Our target is an HPr-rel-A system PqqD family protein from Gammaproteobacteria.

Target sequence: MDDSERLPRRAVLARLAISESGFVFDPTTGHSFIVNETGLVVLRRLQAGSPMRDLIVTLQDDYDAAPAELERDVLEFVGSLRKLVDAQ

Starting nanobody, numbered sequentially: QVQLVESGGGLVQAGGSLRLSCAASGFKNEIDRMAWYRQAPGKEREWVAAIIVESGTKRYADSVKGRFTISRDNAKNTVYLQMNSLKPEDTAVYYCNVLEIETPMLLRIYWGQGTQVTVSA

Backbone model:
């Protein structure tokens, strides 16, 4: 339930180079990846310090998606992001 | 482990043809698209062509449209670039690029090591 154990650390999020097109580069790990429009919104909100619950509610309003499906997609995205950027 | 192996580069006279191949293996998830990029000496890497795996849709940069054809062998997970009517300005290292669907919101980027294409006047 608590976001702090599932999210990448703020310092890790802050180091990412993110383009408007969704291209992301992590200079520490050397990994590159692409996020879609929704993923870019999630990533920017996480960089700004938004709790995961708040950003999920905002996305549900904007995208009119099934709440459980959207939450699952966000959690899956954050999990994969953490694996890609967490070098320790 | 993921591997991208390009082949088919070489030296050819202007007006000639070459066919590049990229054998892709080791992916655990579905592939979103396969593409070719190129980088000429002193220039930035530029997109050349792509094929969207799900739809089969093919797209080309204006500079190669009508001369280059991208295709994919579904059975072997191999992408090809047929290059006809080659020009000296097509001289570059050609790179295979694959986007893997890691999650619905995240695509992983993979690059090959590149294959040299040299077109002499």
């Amino acid at each position: 339930m608590d976001d702090s154990e599932r999210l990448p650390r703020r310092a890790v999020l802050a180091r990412l180079a993110i383009s408007e097109s969704g291209f992301v580069f992590d200079p520490t790990t050397g990994h590159s990846f692409i996020v879609n429009e929704t993923g870019l919104v999630v990533l920017r909100r996480l960089q700004a310090g938004s709790p995961m619950r708040d950003l999920i509610v905002t996305l549900q309003d904007d995208y009119d998606a099934a709440p459980a499906e959207l939450e699952r997609d966000v959690l899956e995205f954050v999990g994969s992001l953490r694996k890609l950027v967490d070098a320790q | 482990q993921v591997q991208l192996v390009e082949s088919g580069g070489g030296l050819v006279q202007a007006g000639g043809s070459l066919r590049l191949s990229c054998a892709a293996s080791g992916f655990k998830n579905e592939i979103d698209r396969m593409a070719w990029y190129r980088q000429a000496p002193g220039k930035e890497r530029e997109w050349v062509a792509a094929i969207i795996v799900e739809s089969g849709t093919k797209r080309y940069a204006d500079s190669v449209k009508g001369r280059f054809t991208i295709s994919r062998d579904n059975a072997k997970n191999t992408v090809y670039l047929q290059m006809n009517s080659l020009k000296p300005e097509d001289t570059a290292v050609y790179y295979c690029n694959v986007l893997e669907i890691e999650t619905p919101m995240l695509l992983r980027i993979y690059w090959g090591q590149g294959t040299q294409v040299t077109v002499s006047a």

Every structure and binding outcome here is a computed prediction, and none comes from an assay.

We begin in the binder's CDR3 loop. Swapping threonine 103 to methionine, leucine 106 to isoleucine and arginine 108 to proline gives a large predicted loss in affinity. Originally, Thr103 lies against the target's Glu76 and Phe77, Leu106 against its Phe33, Phe77 and Leu84, and Arg108 against its Leu84. The variant has no reliable placement, and we cannot single out a cause. The starting design remains the parent, our best so far.

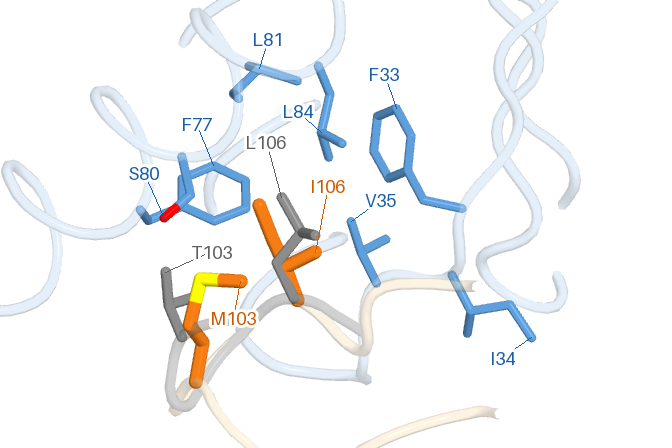
Leucine 106 to isoleucine and threonine 103 to methionine near target Phe33, Phe77 and Leu84, with old side chains gray, new ones orange and target residues blue. The close-ups each come from a single predicted structure, whose polar contacts are dashed; the text follows the consensus of the predictions, so the two can differ.

Methionine 105 to isoleucine, leucine 106 to isoleucine and leucine 107 to phenylalanine, placed in the parent, shift predicted binding sharply for the worse. The parent's Met105 and Leu107 hydrogen-bond, backbone to backbone, with the target's Asn36 and Ile34. Bulk near the backbone may disturb that pairing, but no dependable pose emerges to show it.

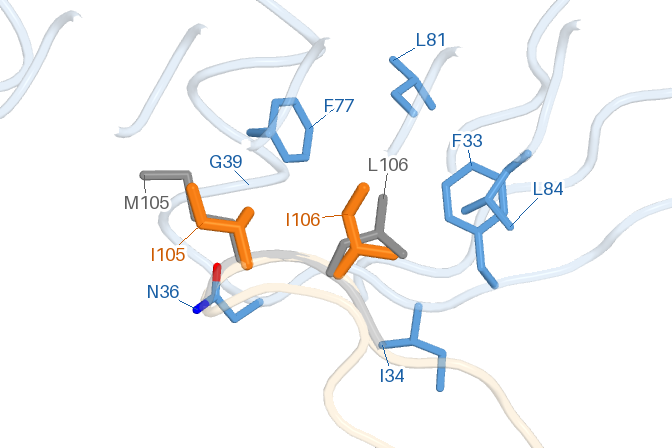
Methionine 105 and leucine 106, each to isoleucine, near target Phe33, Asn36 and Phe77.

After threonine 103 to asparagine, the binder is predicted to hold on about as tightly as the parent. It trades packing on the target's Glu76 and Phe77 for a hydrogen bond to Ser80, which the binder's Glu102 now also bonds. The exchange seems even, and we keep the parent.

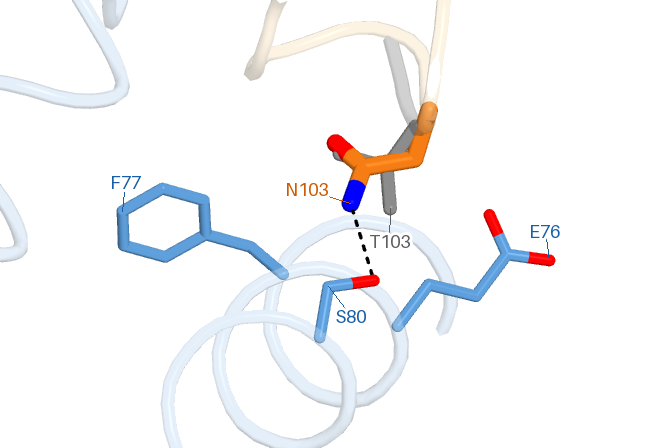
Threonine 103 to asparagine beside target Glu76, Phe77 and Ser80.

After glutamate 102 to glycine, threonine 103 to leucine and leucine 106 to arginine, the binder is expected to bind far more loosely. Glu102 only grazes the target's Ser80 in the parent, whereas Leu106 sits among hydrophobic side chains. A charge there is a plausible culprit, though the swaps come together and the resulting pose is uncertain.

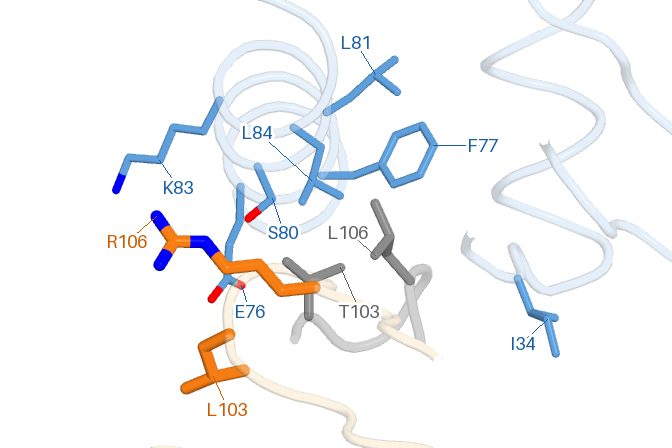
Leucine 106 to arginine and threonine 103 to leucine, overlaid on the earlier pose, near target Glu76, Phe77 and Leu84.

Now we examine isoleucine 109 to leucine. Predicted binding is diminished. Both side chains touch the target's Phe23, Ser32, Phe33 and Ile34, and leucine even adds a backbone hydrogen bond with Ser32, so the contacts don't explain the loss. Perhaps this position prefers a side chain branched at the beta carbon, which suits an extended backbone.

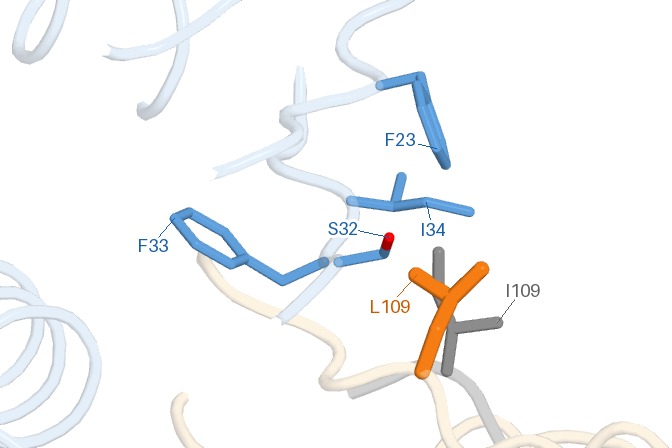
Isoleucine 109 to leucine against target Phe23, Ser32, Phe33 and Ile34.

A variant with leucine 99 to threonine, proline 104 to aspartate and leucine 106 to isoleucine shows a steep drop in computed affinity. In the parent, Leu99 rests on the target's Ile34 and Pro104's backbone bonds to its Asn36. The variant finds no convincing fit. Aspartate might be repelled by the target's nearby Asp73, but any of these swaps could contribute.

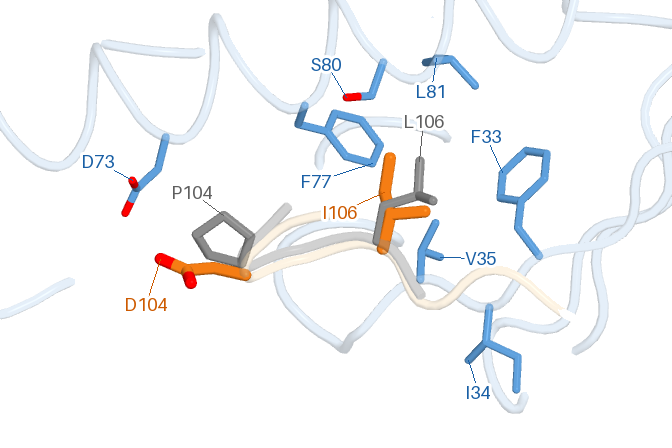
Leucine 106 to isoleucine and proline 104 to aspartate near target Phe33, Asp73 and Phe77.

Methionine 105 to arginine, on its own, moves modelled binding strongly in the unfavorable direction. Methionine nestles among the target's Asn36, Thr38, Gly39, Asp73 and Phe77, while the arginine variant cannot be placed with confidence. Despite the acidic neighbor, this site seems to suit an uncharged chain.

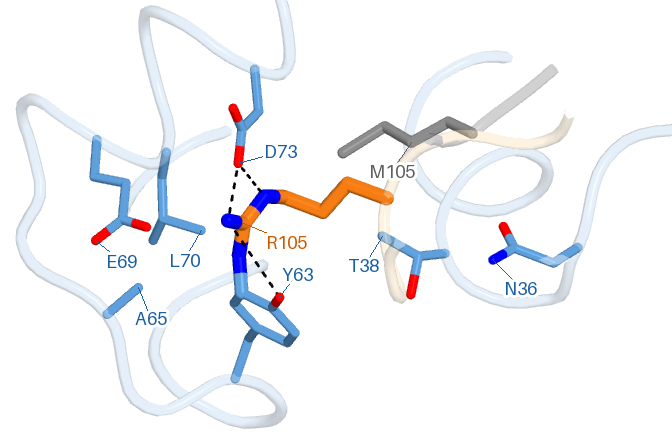
Methionine 105 to arginine with target Asn36, Thr38, Glu69 and Asp73.

With threonine 103 to isoleucine and leucine 107 to arginine, the predicted grip is much looser than the parent's. The swaps remove a hydroxyl beside the target's Glu76 and put a charge on the residue that pairs with its Ile34. Lacking a trustworthy pose, we cannot say which matters.

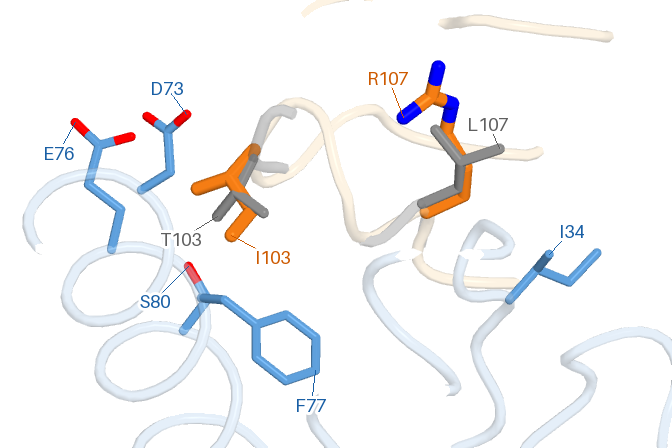
Threonine 103 to isoleucine and leucine 107 to arginine near target Ile34, Glu76 and Phe77.

After methionine 105 to serine, we expect much weaker binding, and no clear pose appears. Serine could still offer its backbone to the target's Asn36, but it is too short to replace methionine's packing from Thr38 across to Phe77. Together with the arginine result, this suggests that the site needs both reach and nonpolar character.

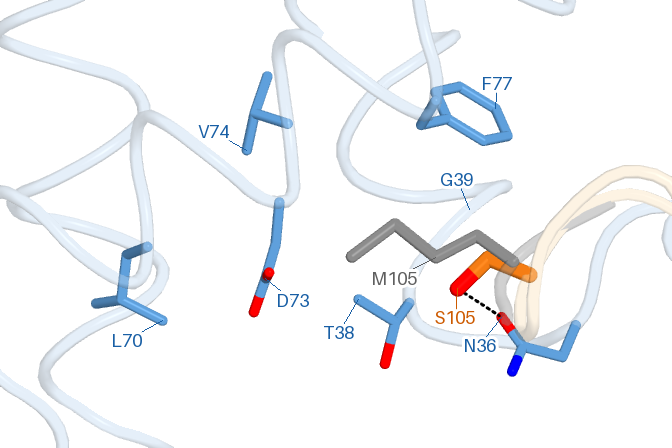
Methionine 105 to serine near target Asn36, Thr38, Gly39 and Phe77.

Here we try isoleucine 109 to glutamate. Binding is predicted to be greatly diminished. Isoleucine covers the target's Phe23, Phe33 and Ile34, and the variant has no well-defined pose. Presumably that greasy patch cannot repay the cost of stripping water from a carboxylate.

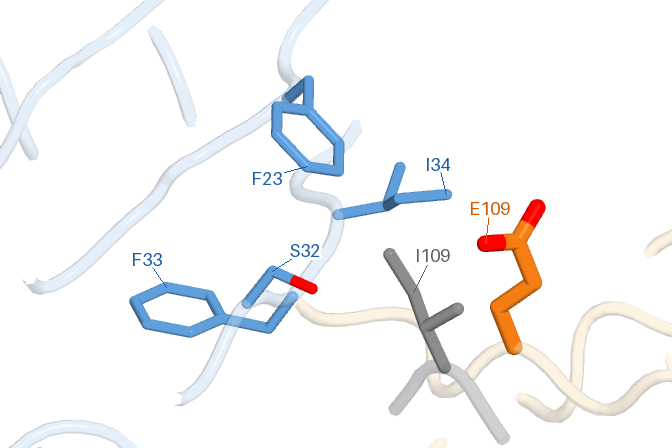
Isoleucine 109 to glutamate beside target Phe23, Phe33 and Ile34.

The variant leucine 106 to methionine brings a predicted gain in affinity. Methionine keeps leucine's contacts with the target's Phe33, Phe77 and Leu84 and also reaches Ser80 and Leu81, while the binder's Pro104 settles against Asp73. A longer, unbranched chain probably fills this hydrophobic site better. This becomes the parent.

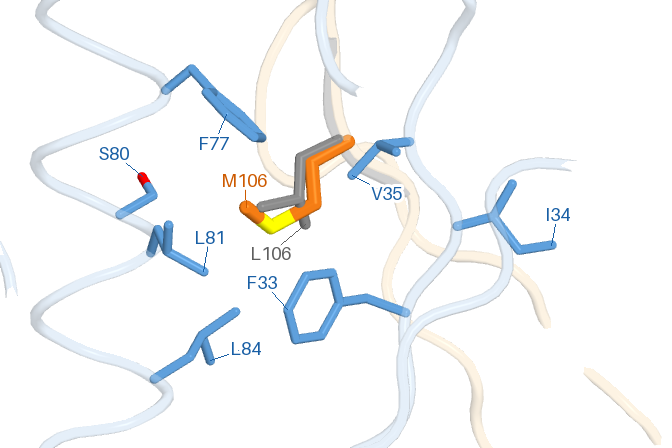
Leucine 106 to methionine among target Phe33, Phe77, Ser80, Leu81 and Leu84.

Putting proline 104 to asparagine, methionine 106 to isoleucine and isoleucine 109 to alanine into that parent shifts computed binding heavily for the worse. No credible pose survives. Shorter side chains at 106 and 109 may leave the surface around the target's Phe33 underfilled. Isoleucine 106 keeps appearing in poor variants, though always in company.

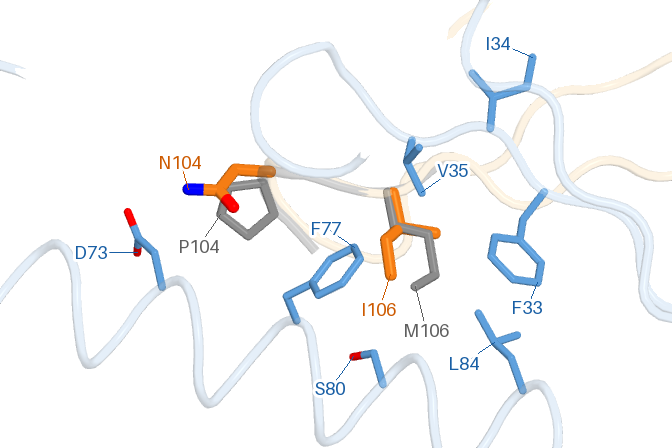
Methionine 106 to isoleucine and proline 104 to asparagine near target Phe33, Asp73 and Phe77.

After threonine 103 to asparagine, proline 104 to alanine and arginine 108 to valine, the modelled hold is tighter than the parent's. Asn103 gives up the target's Glu76 but keeps Phe77 and bonds to Ser80, as the binder's Glu102 now does. Ala104 retains the backbone bond to Asn36 but leaves Asp73, Val108 takes over the contact with Leu84, and Leu99 slips off Ile34. Asparagine alone was neutral in the earlier parent, so the credit goes to the set, which we carry forward.

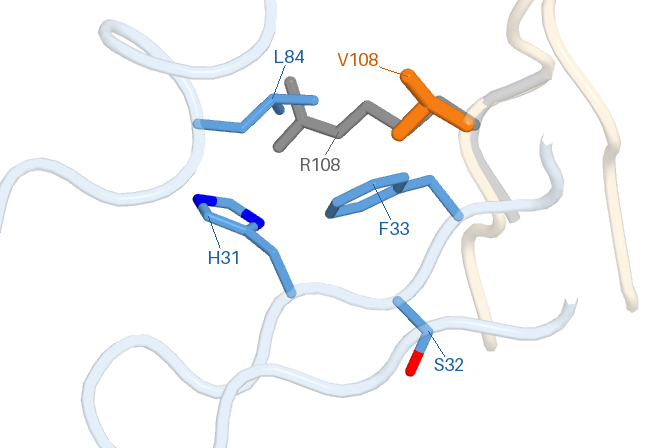
Arginine 108 to valine near target His31, Phe33 and Leu84.

With leucine 107 to isoleucine and isoleucine 109 to threonine, the binder is expected to bind more loosely. Ile107 preserves the backbone pairing with the target's Ile34. Thr109 adds hydrogen bonds to Ser32 but loses the packing on Phe23 and Phe33. Polar bonds may be poor compensation here, although neither swap is isolated. The parent stays.

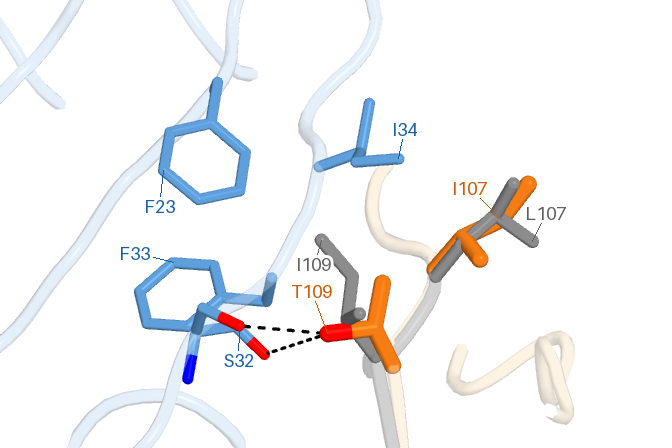
Isoleucine 109 to threonine and leucine 107 to isoleucine beside target Phe23, Ser32, Phe33 and Ile34.

Next we examine glutamate 102 to arginine with isoleucine 109 to valine. Predicted binding is enhanced. Arg102 still touches the target's Ser80, without the hydrogen bond. Val109 lets go of Phe23 but holds Ser32, Phe33 and Ile34, and the binder's Leu99 returns to Ile34. The contacts hardly explain the gain, though removing a negative charge near the target's acidic helix may help. Both swaps enter the parent.

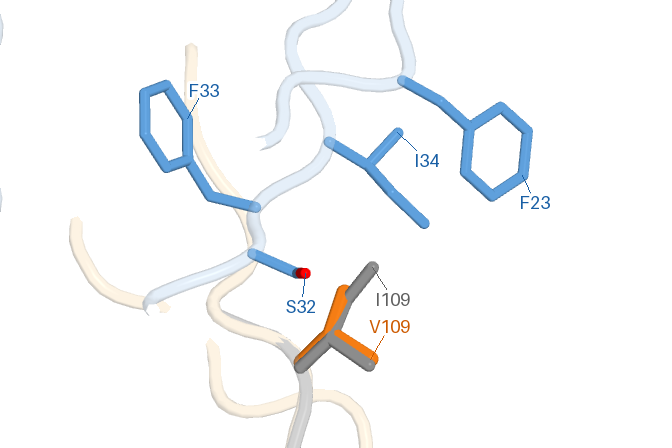
Isoleucine 109 to valine against target Phe23, Ser32, Phe33 and Ile34.

The variant arginine 102 to glutamate, methionine 105 to phenylalanine and valine 109 to glutamate shows a large loss in predicted affinity. Glu102 regains its bond to the target's Ser80, and Phe105 keeps methionine's contacts while adding Val42. Glu109, however, loses the backbone bond to Ser32 and the packing on Ser32, Phe33 and Ile34, merely brushing Phe23. Since glutamate there was damaging alone, it is the likeliest cause.

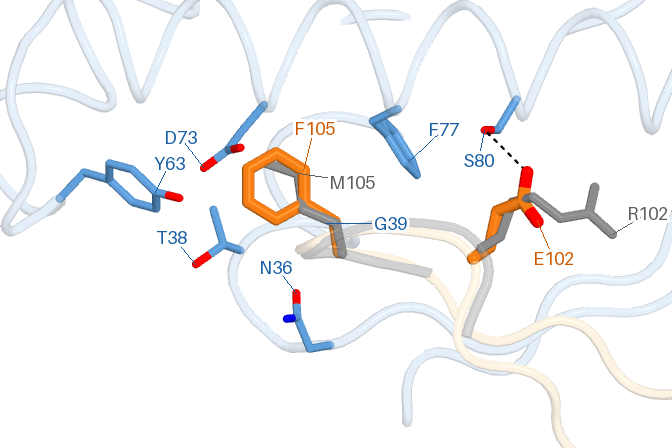
Methionine 105 to phenylalanine and arginine 102 to glutamate near target Asn36, Phe77 and Ser80.

Our best design therefore carries Arg102, Asn103, Ala104, Met106, Val108 and Val109. It has a confidently modelled interface and is predicted to bind far better than the start.

Its sequence: QVQLVESGGGLVQAGGSLRLSCAASGFKNEIDRMAWYRQAPGKEREWVAAIIVESGTKRYADSVKGRFTISRDNAKNTVYLQMNSLKPEDTAVYYCNVLEIRNAMMLVVYWGQGTQVTVSA

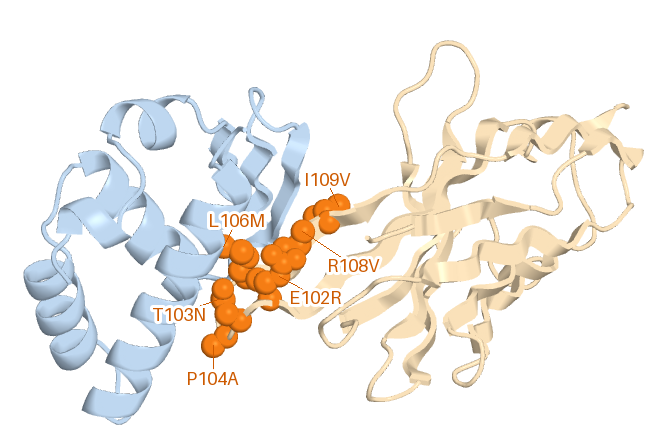
The final complex, with the target pale blue, the binder pale orange and the changed side chains as orange spheres.

So what does this target want? The predictions favor a CDR3 that runs along its strand and the adjoining loop, with the backbone at binder positions 104, 105, 107 and 109 bonding to the target's Asn36, Ile34 and Ser32. They favor long, flexible, nonpolar methionines at 105 and 106, both touching the target's Phe77, and a beta-branched hydrophobic residue, valine or isoleucine, at 109 against Phe33 and Ile34. Around that core, the binder's Leu99 covers the target's Ile34, Val108 meets Leu84, and Arg102 and Asn103 sit by Ser80, though their individual benefits are unproven.

The predictions argue against arginine or serine at 105, against glutamate or leucine at 109 and, less directly, against isoleucine or arginine at 106. They also caution against giving up hydrophobic packing for extra hydrogen bonds.